# Mutating a minibinder against a bacterial response regulator

The target is a two-component system response regulator from an unclassified Candidatus Omnitrophota bacterium, possibly just one domain of it.

Target sequence: MEKKKILVIDDEVNVTSLVKTRLEFHNYYVVPCYTSKRGLEITIREKPDLILMDVMMPDINGYELCKELKANPKTRTVPVILFSAKESDKHKMHEKCMEVGAQDYILKPYEQKELLDKIEKIITKKR

Starting binder sequence: PSEKKLSEEEKKEMKRLVRRLIKAAKEGEDVRELAEKVMRFGMNDEMLDFLDSQYLKAQAAIKDEEKRKRFEKRVQKLKALLLELHREQQ

Structure prediction before any mutation:
Amino acid sequence: MEKKKILVIDDEVNVTSLVKTRLEFHNYYVVPCYTSKRGLEITIREKPDLILMDVMMPDINGYELCKELKANPKTRTVPVILFSAKESDKHKMHEKCMEVGAQDYILKPYEQKELLDKIEKIITKKR
Amino acid sequence: PSEKKLSEEEKKEMKRLVRRLIKAAKEGEDVRELAEKVMRFGMNDEMLDFLDSQYLKAQAAIKDEEKRKRFEKRVQKLKALLLELHREQQ
Repeated sequence: MEKKKILVIDDEVNVTSLVKTRLEFHNYYVVPCYTSKRGLEITIREKPDLILMDVMMPDINGYELCKELKANPKTRTVPVILFSAKESDKHKMHEKCMEVGAQDYILKPYEQKELLDKIEKIITKKR
Repeated sequence: PSEKKLSEEEKKEMKRLVRRLIKAAKEGEDVRELAEKVMRFGMNDEMLDFLDSQYLKAQAAIKDEEKRKRFEKRVQKLKALLLELHREQQ
């Protein structure tokens, strides 16, 4: 059975490392990306099944990068889950998620089970 | 290794070994024997949660950037070893 590929975009190496190990334990193939500037390029190259992307990144934030991914024909079909600690109101986070075209979001702090469940729901739904 | 539920005593021992494992990685010691002992309890999300918490606490206490980076790389190698041992048990 071929592993689903997940691209993780976060400028904090510790966060990317923790997420990578957790997802690999759950039989995903994980590609890390430590800068938002390379996000579009790497998505085109790697053709991941799903993108996990932090919102708070220098230069291009995750909302902006998500809009770029959804505007590009080569990447717009790749589902995106946004990580955010910026939004305290879940209603506003849901609205921003819809605005930028993200498939879902998760608010920090989060339980690893919550992240895994959201990934599985999207991956098993995707054809 | 077993997917069965760990007793409270087994959880305490697993956590004790994980603390030793993080300390050994911090000091640059060989971690293989300790990793094999931890893996007798199996790899699961509870163990990973605890390992992550111990790592982040220990890393936050390191003020020297070079020491912090070396510790980070050692823990990355440790996690790769744990995943390798896990796959061998499957």

All structures and binding effects described here are predicted by computation, and none was measured in a laboratory.

1. Lys57, on the binder's third helix, makes no lasting contact with the target. What does K57A do? Predicted binding is essentially unchanged, and the starting design remains the baseline. Alanine makes no steady contact either, so this side chain seems to matter little to the interface.

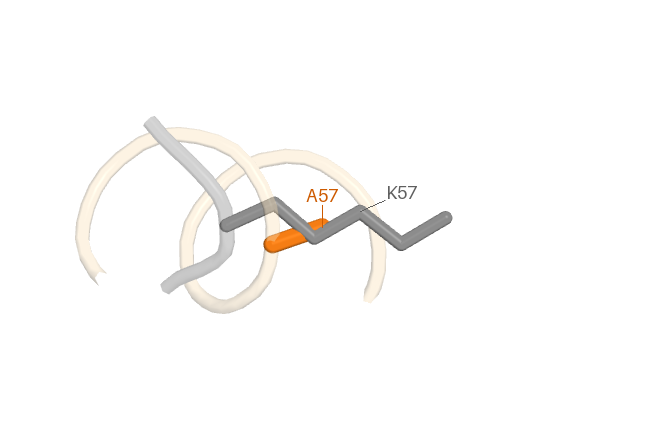
K57A, with no target residue near enough to draw; close-ups show old side chains in gray, new ones in orange and target residues in blue. In every panel, a dashed line is a polar contact in that particular model; the text counts only contacts that most of the models share.

2. The binder's loop residue Asn44 grazes the target's Phe25, and His86, on the fourth helix, rests against it. How does N44W fare together with H86K? The variant performs about like the baseline in silico and is set aside. Both new side chains contact Phe25, and Lys86 hydrogen-bonds to its backbone. Binder Met43, Tyr55 and Glu72 lose packing, which may cancel the gains.

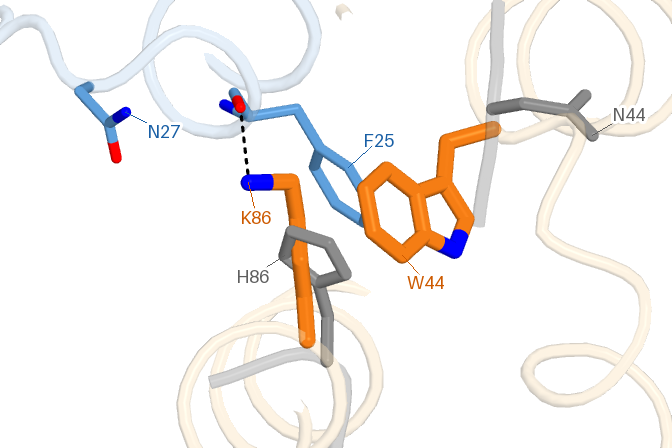
N44W and H86K, with the target's Phe25 and Asn27.

3. On the binder's third helix, Asp45 forms a salt bridge with the target's Arg22 and a hydrogen bond with its His26, while Leu56 lies against its Leu18. What follows from D45Y and L56Y? Predicted binding is far weaker, and the pair is dropped. No reliable bound arrangement emerges. The rings may crowd the interface, but neither mutation can be singled out.

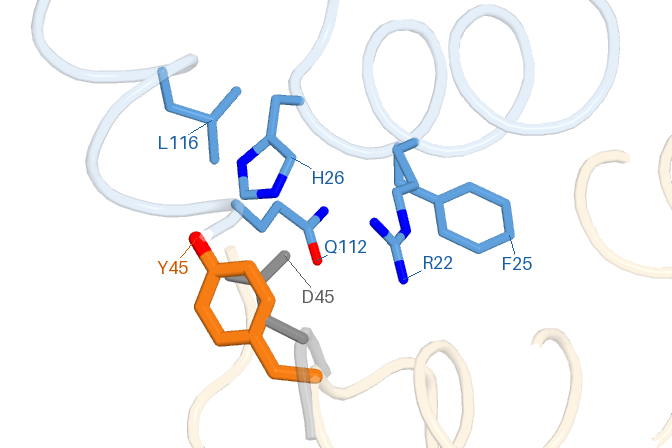
D45Y, with the target's Arg22, Phe25, His26, Gln112 and Leu116.

4. Met43, in a binder loop, leans on the target's Phe25. How does M43F compare? It is predicted to bind more weakly and is not kept. The new ring still meets Phe25, but binder Tyr55 and Glu72 lose packing against the target's Asn14 and Val13. A rigid ring may fit less easily than flexible methionine, shifting the binder.

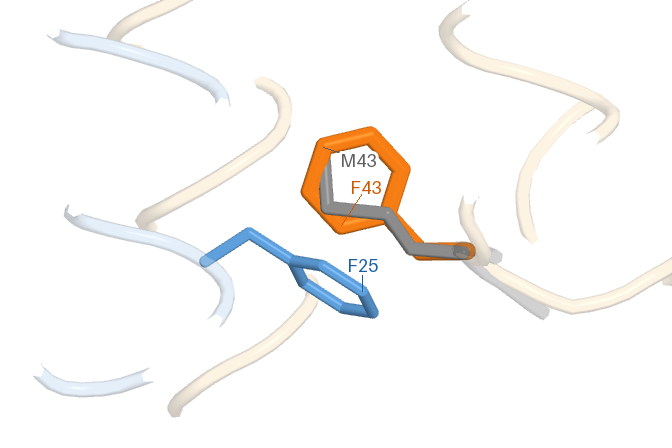
M43F, with the target's Phe25.

5. Tyr55, on the binder's third helix, touches and hydrogen-bonds to the target's Asn14. What happens with Y55I? The variant underperforms in silico, so tyrosine stays. Isoleucine makes no steady contact with the target, probably because it is shorter and has no hydroxyl group.

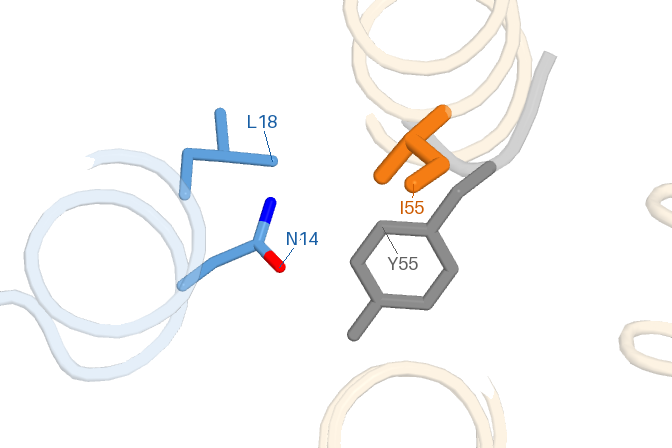
Y55I, with the target's Asn14 and Leu18.

6. Binder Asn44 brushes the target's Phe25, while Glu72, on the fourth helix, sits against the target's Val13. What do N44S and E72I do together? Predicted binding is stronger, and this variant becomes the baseline. Ser44 still only brushes Phe25, Ile72 lightly touches the target's Asn14, and binder Pro1 now meets the target's Phe25 and His26. Removing a charge near a nonpolar valine may help, but the credit cannot be divided between the mutations.

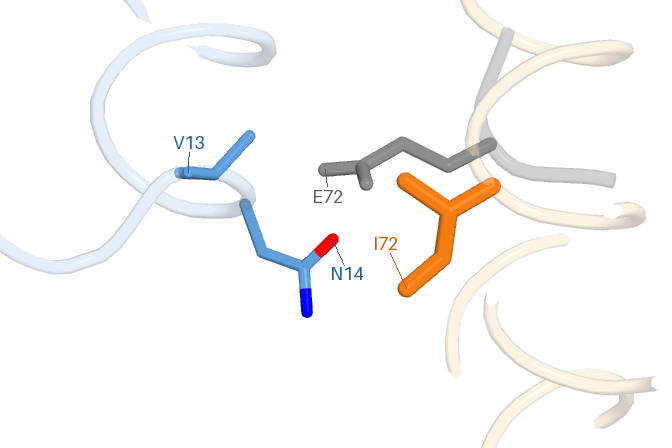
E72I, with the target's Val13 and Asn14.

7. Leu83, on the binder's fourth helix, contacts the target's Glu24 and Phe25. Does L83V change anything? It is expected to hurt binding and is discarded. Valine only skims the target's Thr21 and Glu24, suggesting that this baseline uses leucine's longer reach to meet Phe25.

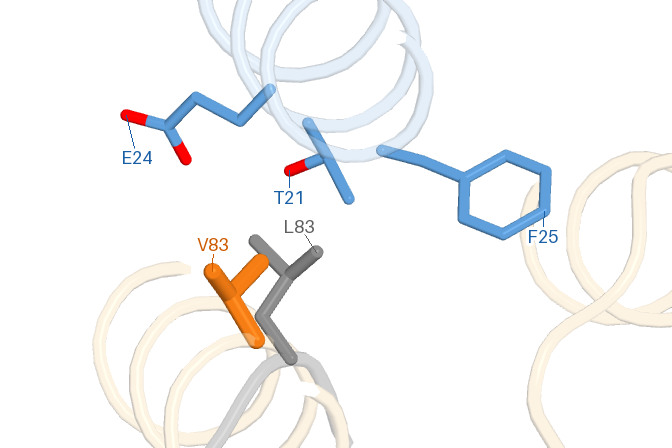
L83V, with the target's Thr21, Glu24 and Phe25.

8. The binder's His86 rests on the target's Phe25. What is the effect of H86Y? It is predicted to stabilize the complex and joins the baseline. Tyrosine keeps the contact, and its larger ring may cover Phe25 better. Elsewhere, binder Tyr55 moves its hydrogen bond from the target's Asn14 to Ser17, binder Lys79 bonds to the Ser17 backbone, and binder Leu83 leaves Phe25.

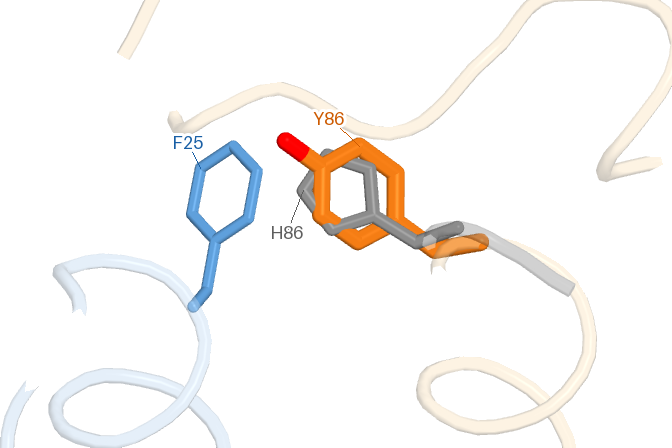
H86Y, with the target's Phe25.

9. Asp52, on the binder's third helix, touches the target's Leu18 and forms a salt bridge with its Arg22. How does D52E fare? The variant is predicted to bind far more weakly and is rejected. Glutamate keeps both interactions, so its own contacts do not explain the drop. Its extra length may displace the binder, whose hydrogen bonds to the target's Ser17 disappear.

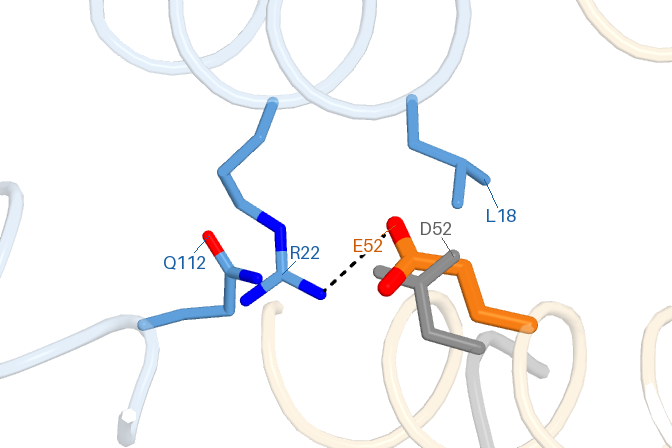
D52E, with the target's Leu18, Arg22 and Gln112.

10. Binder Tyr55 now lies against the target's Ser17 and Leu18, hydrogen-bonding to the serine. What does Y55R bring? Predicted binding is much weaker, and the baseline stands. Arginine touches Leu18 and bonds to the target's Asn14, but loses Ser17. Taken with Y55I, this suggests that the site favors tyrosine's broad, uncharged ring.

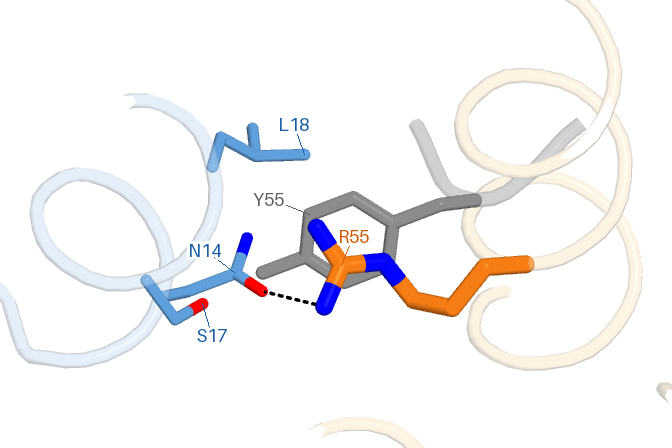
Y55R, with the target's Asn14, Ser17 and Leu18.

11. Lys79, on the binder's fourth helix, contacts the target's Thr21 and hydrogen-bonds to its Ser17 backbone. Where does K79L lead? The variant is predicted to bind more tightly and becomes the baseline. Leucine gives up the hydrogen bond but nestles against the target's Ser17, Leu18 and Thr21. Covering this partly nonpolar patch without burying a charge is the likely benefit. Binder Arg87 also no longer sits near the target's like-charged Lys3.

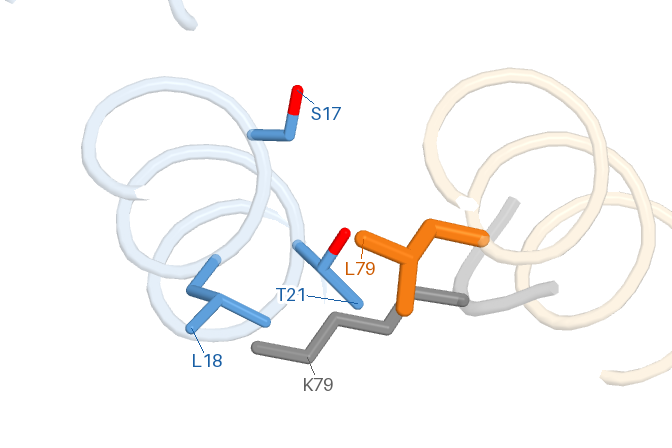
K79L, with the target's Ser17, Leu18 and Thr21.

12. Binder Tyr86 lies against the target's Phe25. How does Y86K compare? It is predicted to destabilize the complex, so tyrosine is retained. Lysine still reaches Phe25, but presumably offers less than an aromatic face does. Binder Pro1 also loses its contacts, and binder Arg87 its salt bridge to the target's Glu24.

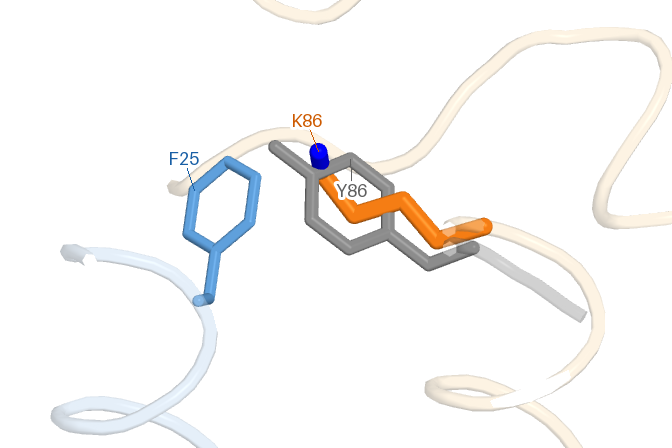
Y86K, with the target's Phe25.

13. In the present baseline, binder Leu83 touches the target's Thr21 and Glu24. What does L83V do in this setting? Predicted binding is about the same, and leucine stays. Valine keeps both contacts. Leucine no longer reaches the target's Phe25, which may be why shortening it costs less than in variant 7.

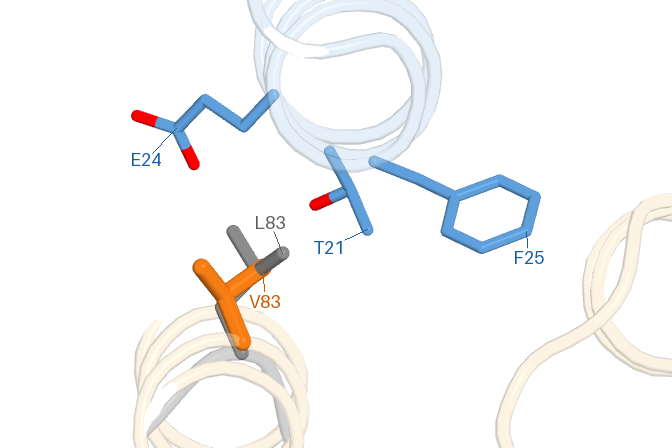
L83V, with the target's Thr21, Glu24 and Phe25.

14. Leu48, on the binder's third helix, fits against the target's Arg22 and Phe25. What comes of L48Y? It underperforms badly in silico and is dropped. Tyrosine keeps those partners, adds the target's Thr21 and makes a backbone hydrogen bond with Arg22, while binder Glu3, Asp45 and Ile72 each lose an interaction. The ring may be too bulky for this space, despite its added contacts.

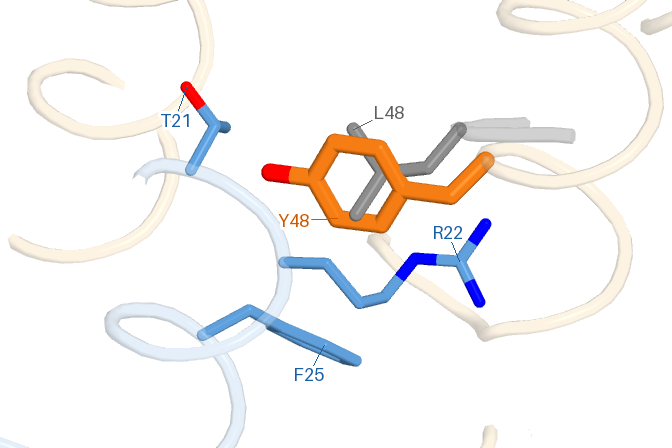
L48Y, with the target's Thr21, Arg22 and Phe25.

15. Asp49, on the binder's third helix, forms a salt bridge with the target's Arg22, and binder Tyr86 contacts the target's Phe25. How do D49W and Y86W fare together? Predicted binding is far weaker, and neither is kept. Trp86 still meets Phe25, whereas Trp49 only grazes Arg22. The lost salt bridge is a plausible cause, though either tryptophan could contribute.

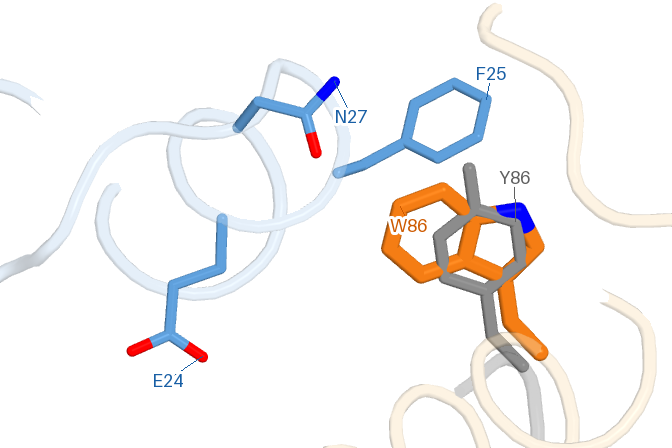
Y86W, with the target's Glu24, Phe25 and Asn27.

16. Binder Asp45 has a salt bridge and a backbone hydrogen bond with the target's Arg22, and also bonds to the target's His26. What does D45N do? Predicted binding hardly changes, and the baseline keeps aspartate. Asparagine hydrogen-bonds to both partners, so shape and polarity seem more important here than charge.

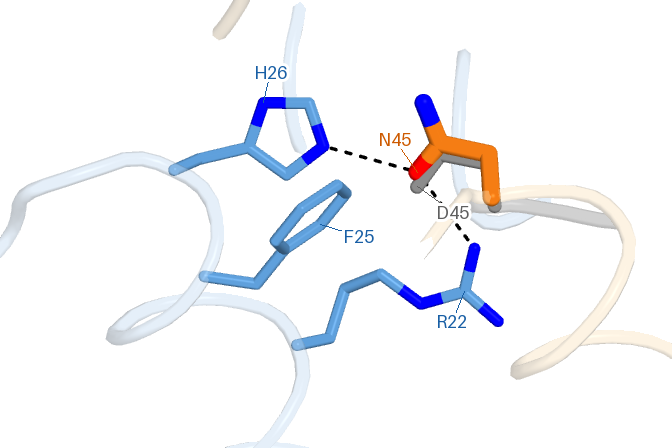
D45N, with the target's Arg22, Phe25 and His26.

17. Binder Leu48 contacts the target's Arg22 and Phe25, while binder Asp52 touches the target's Leu18 and pairs with Arg22. What results from L48K with D52A? The pair is expected to hurt binding severely and is rejected. The variant cannot be placed on the target with confidence. Adding a positive charge near Arg22 while removing a negative one is probably unfavorable, though the two effects cannot be separated.

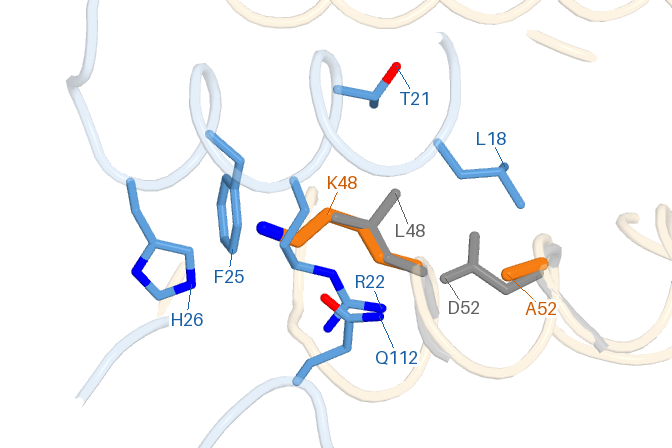
L48K and D52A laid onto the baseline's pose, with the target's Leu18, Thr21, Arg22, Phe25, His26 and Gln112.

The best design is variant 11, which carries N44S, E72I, K79L and H86Y. It is predicted to bind far more tightly than the starting design, with a confidently modelled interface.

Final binder sequence: PSEKKLSEEEKKEMKRLVRRLIKAAKEGEDVRELAEKVMRFGMSDEMLDFLDSQYLKAQAAIKDEEKRKRFIKRVQKLLALLLELYREQQ

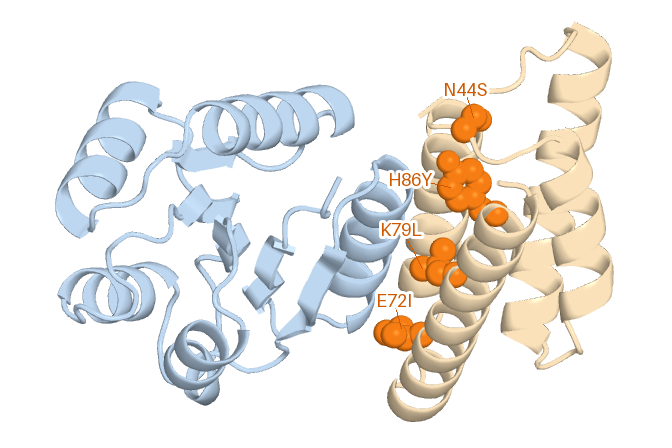
The final complex, with the target in pale blue, the binder in pale orange and the mutated side chains as orange spheres.

The predictions favor a binder whose third and fourth helices cover the target's helical face from Val13 to His26. The target's Arg22 calls for short acidic partners: aspartate at binder position 52, and probably at 49. Binder position 45, which also reaches the target's His26, accepts aspartate or asparagine.

Around the target's Phe25, the predictions favor binder Met43, Leu48 and Tyr86. Near the target's Asn14, Ser17, Leu18 and Thr21, they favor the ring of binder Tyr55 and an uncharged leucine at 79. Binder Ile72 lies beside the target's Val13, though it was only tested together with Ser44. Position 83 tolerates valine in the final design, but did not earlier.

The predictions argue against larger rings at binder positions 43 and 48, a longer acid at 52, isoleucine or arginine at 55, and lysine in place of Leu79 or Tyr86. Throughout, a side chain's fit appears to matter more than how many target residues it touches.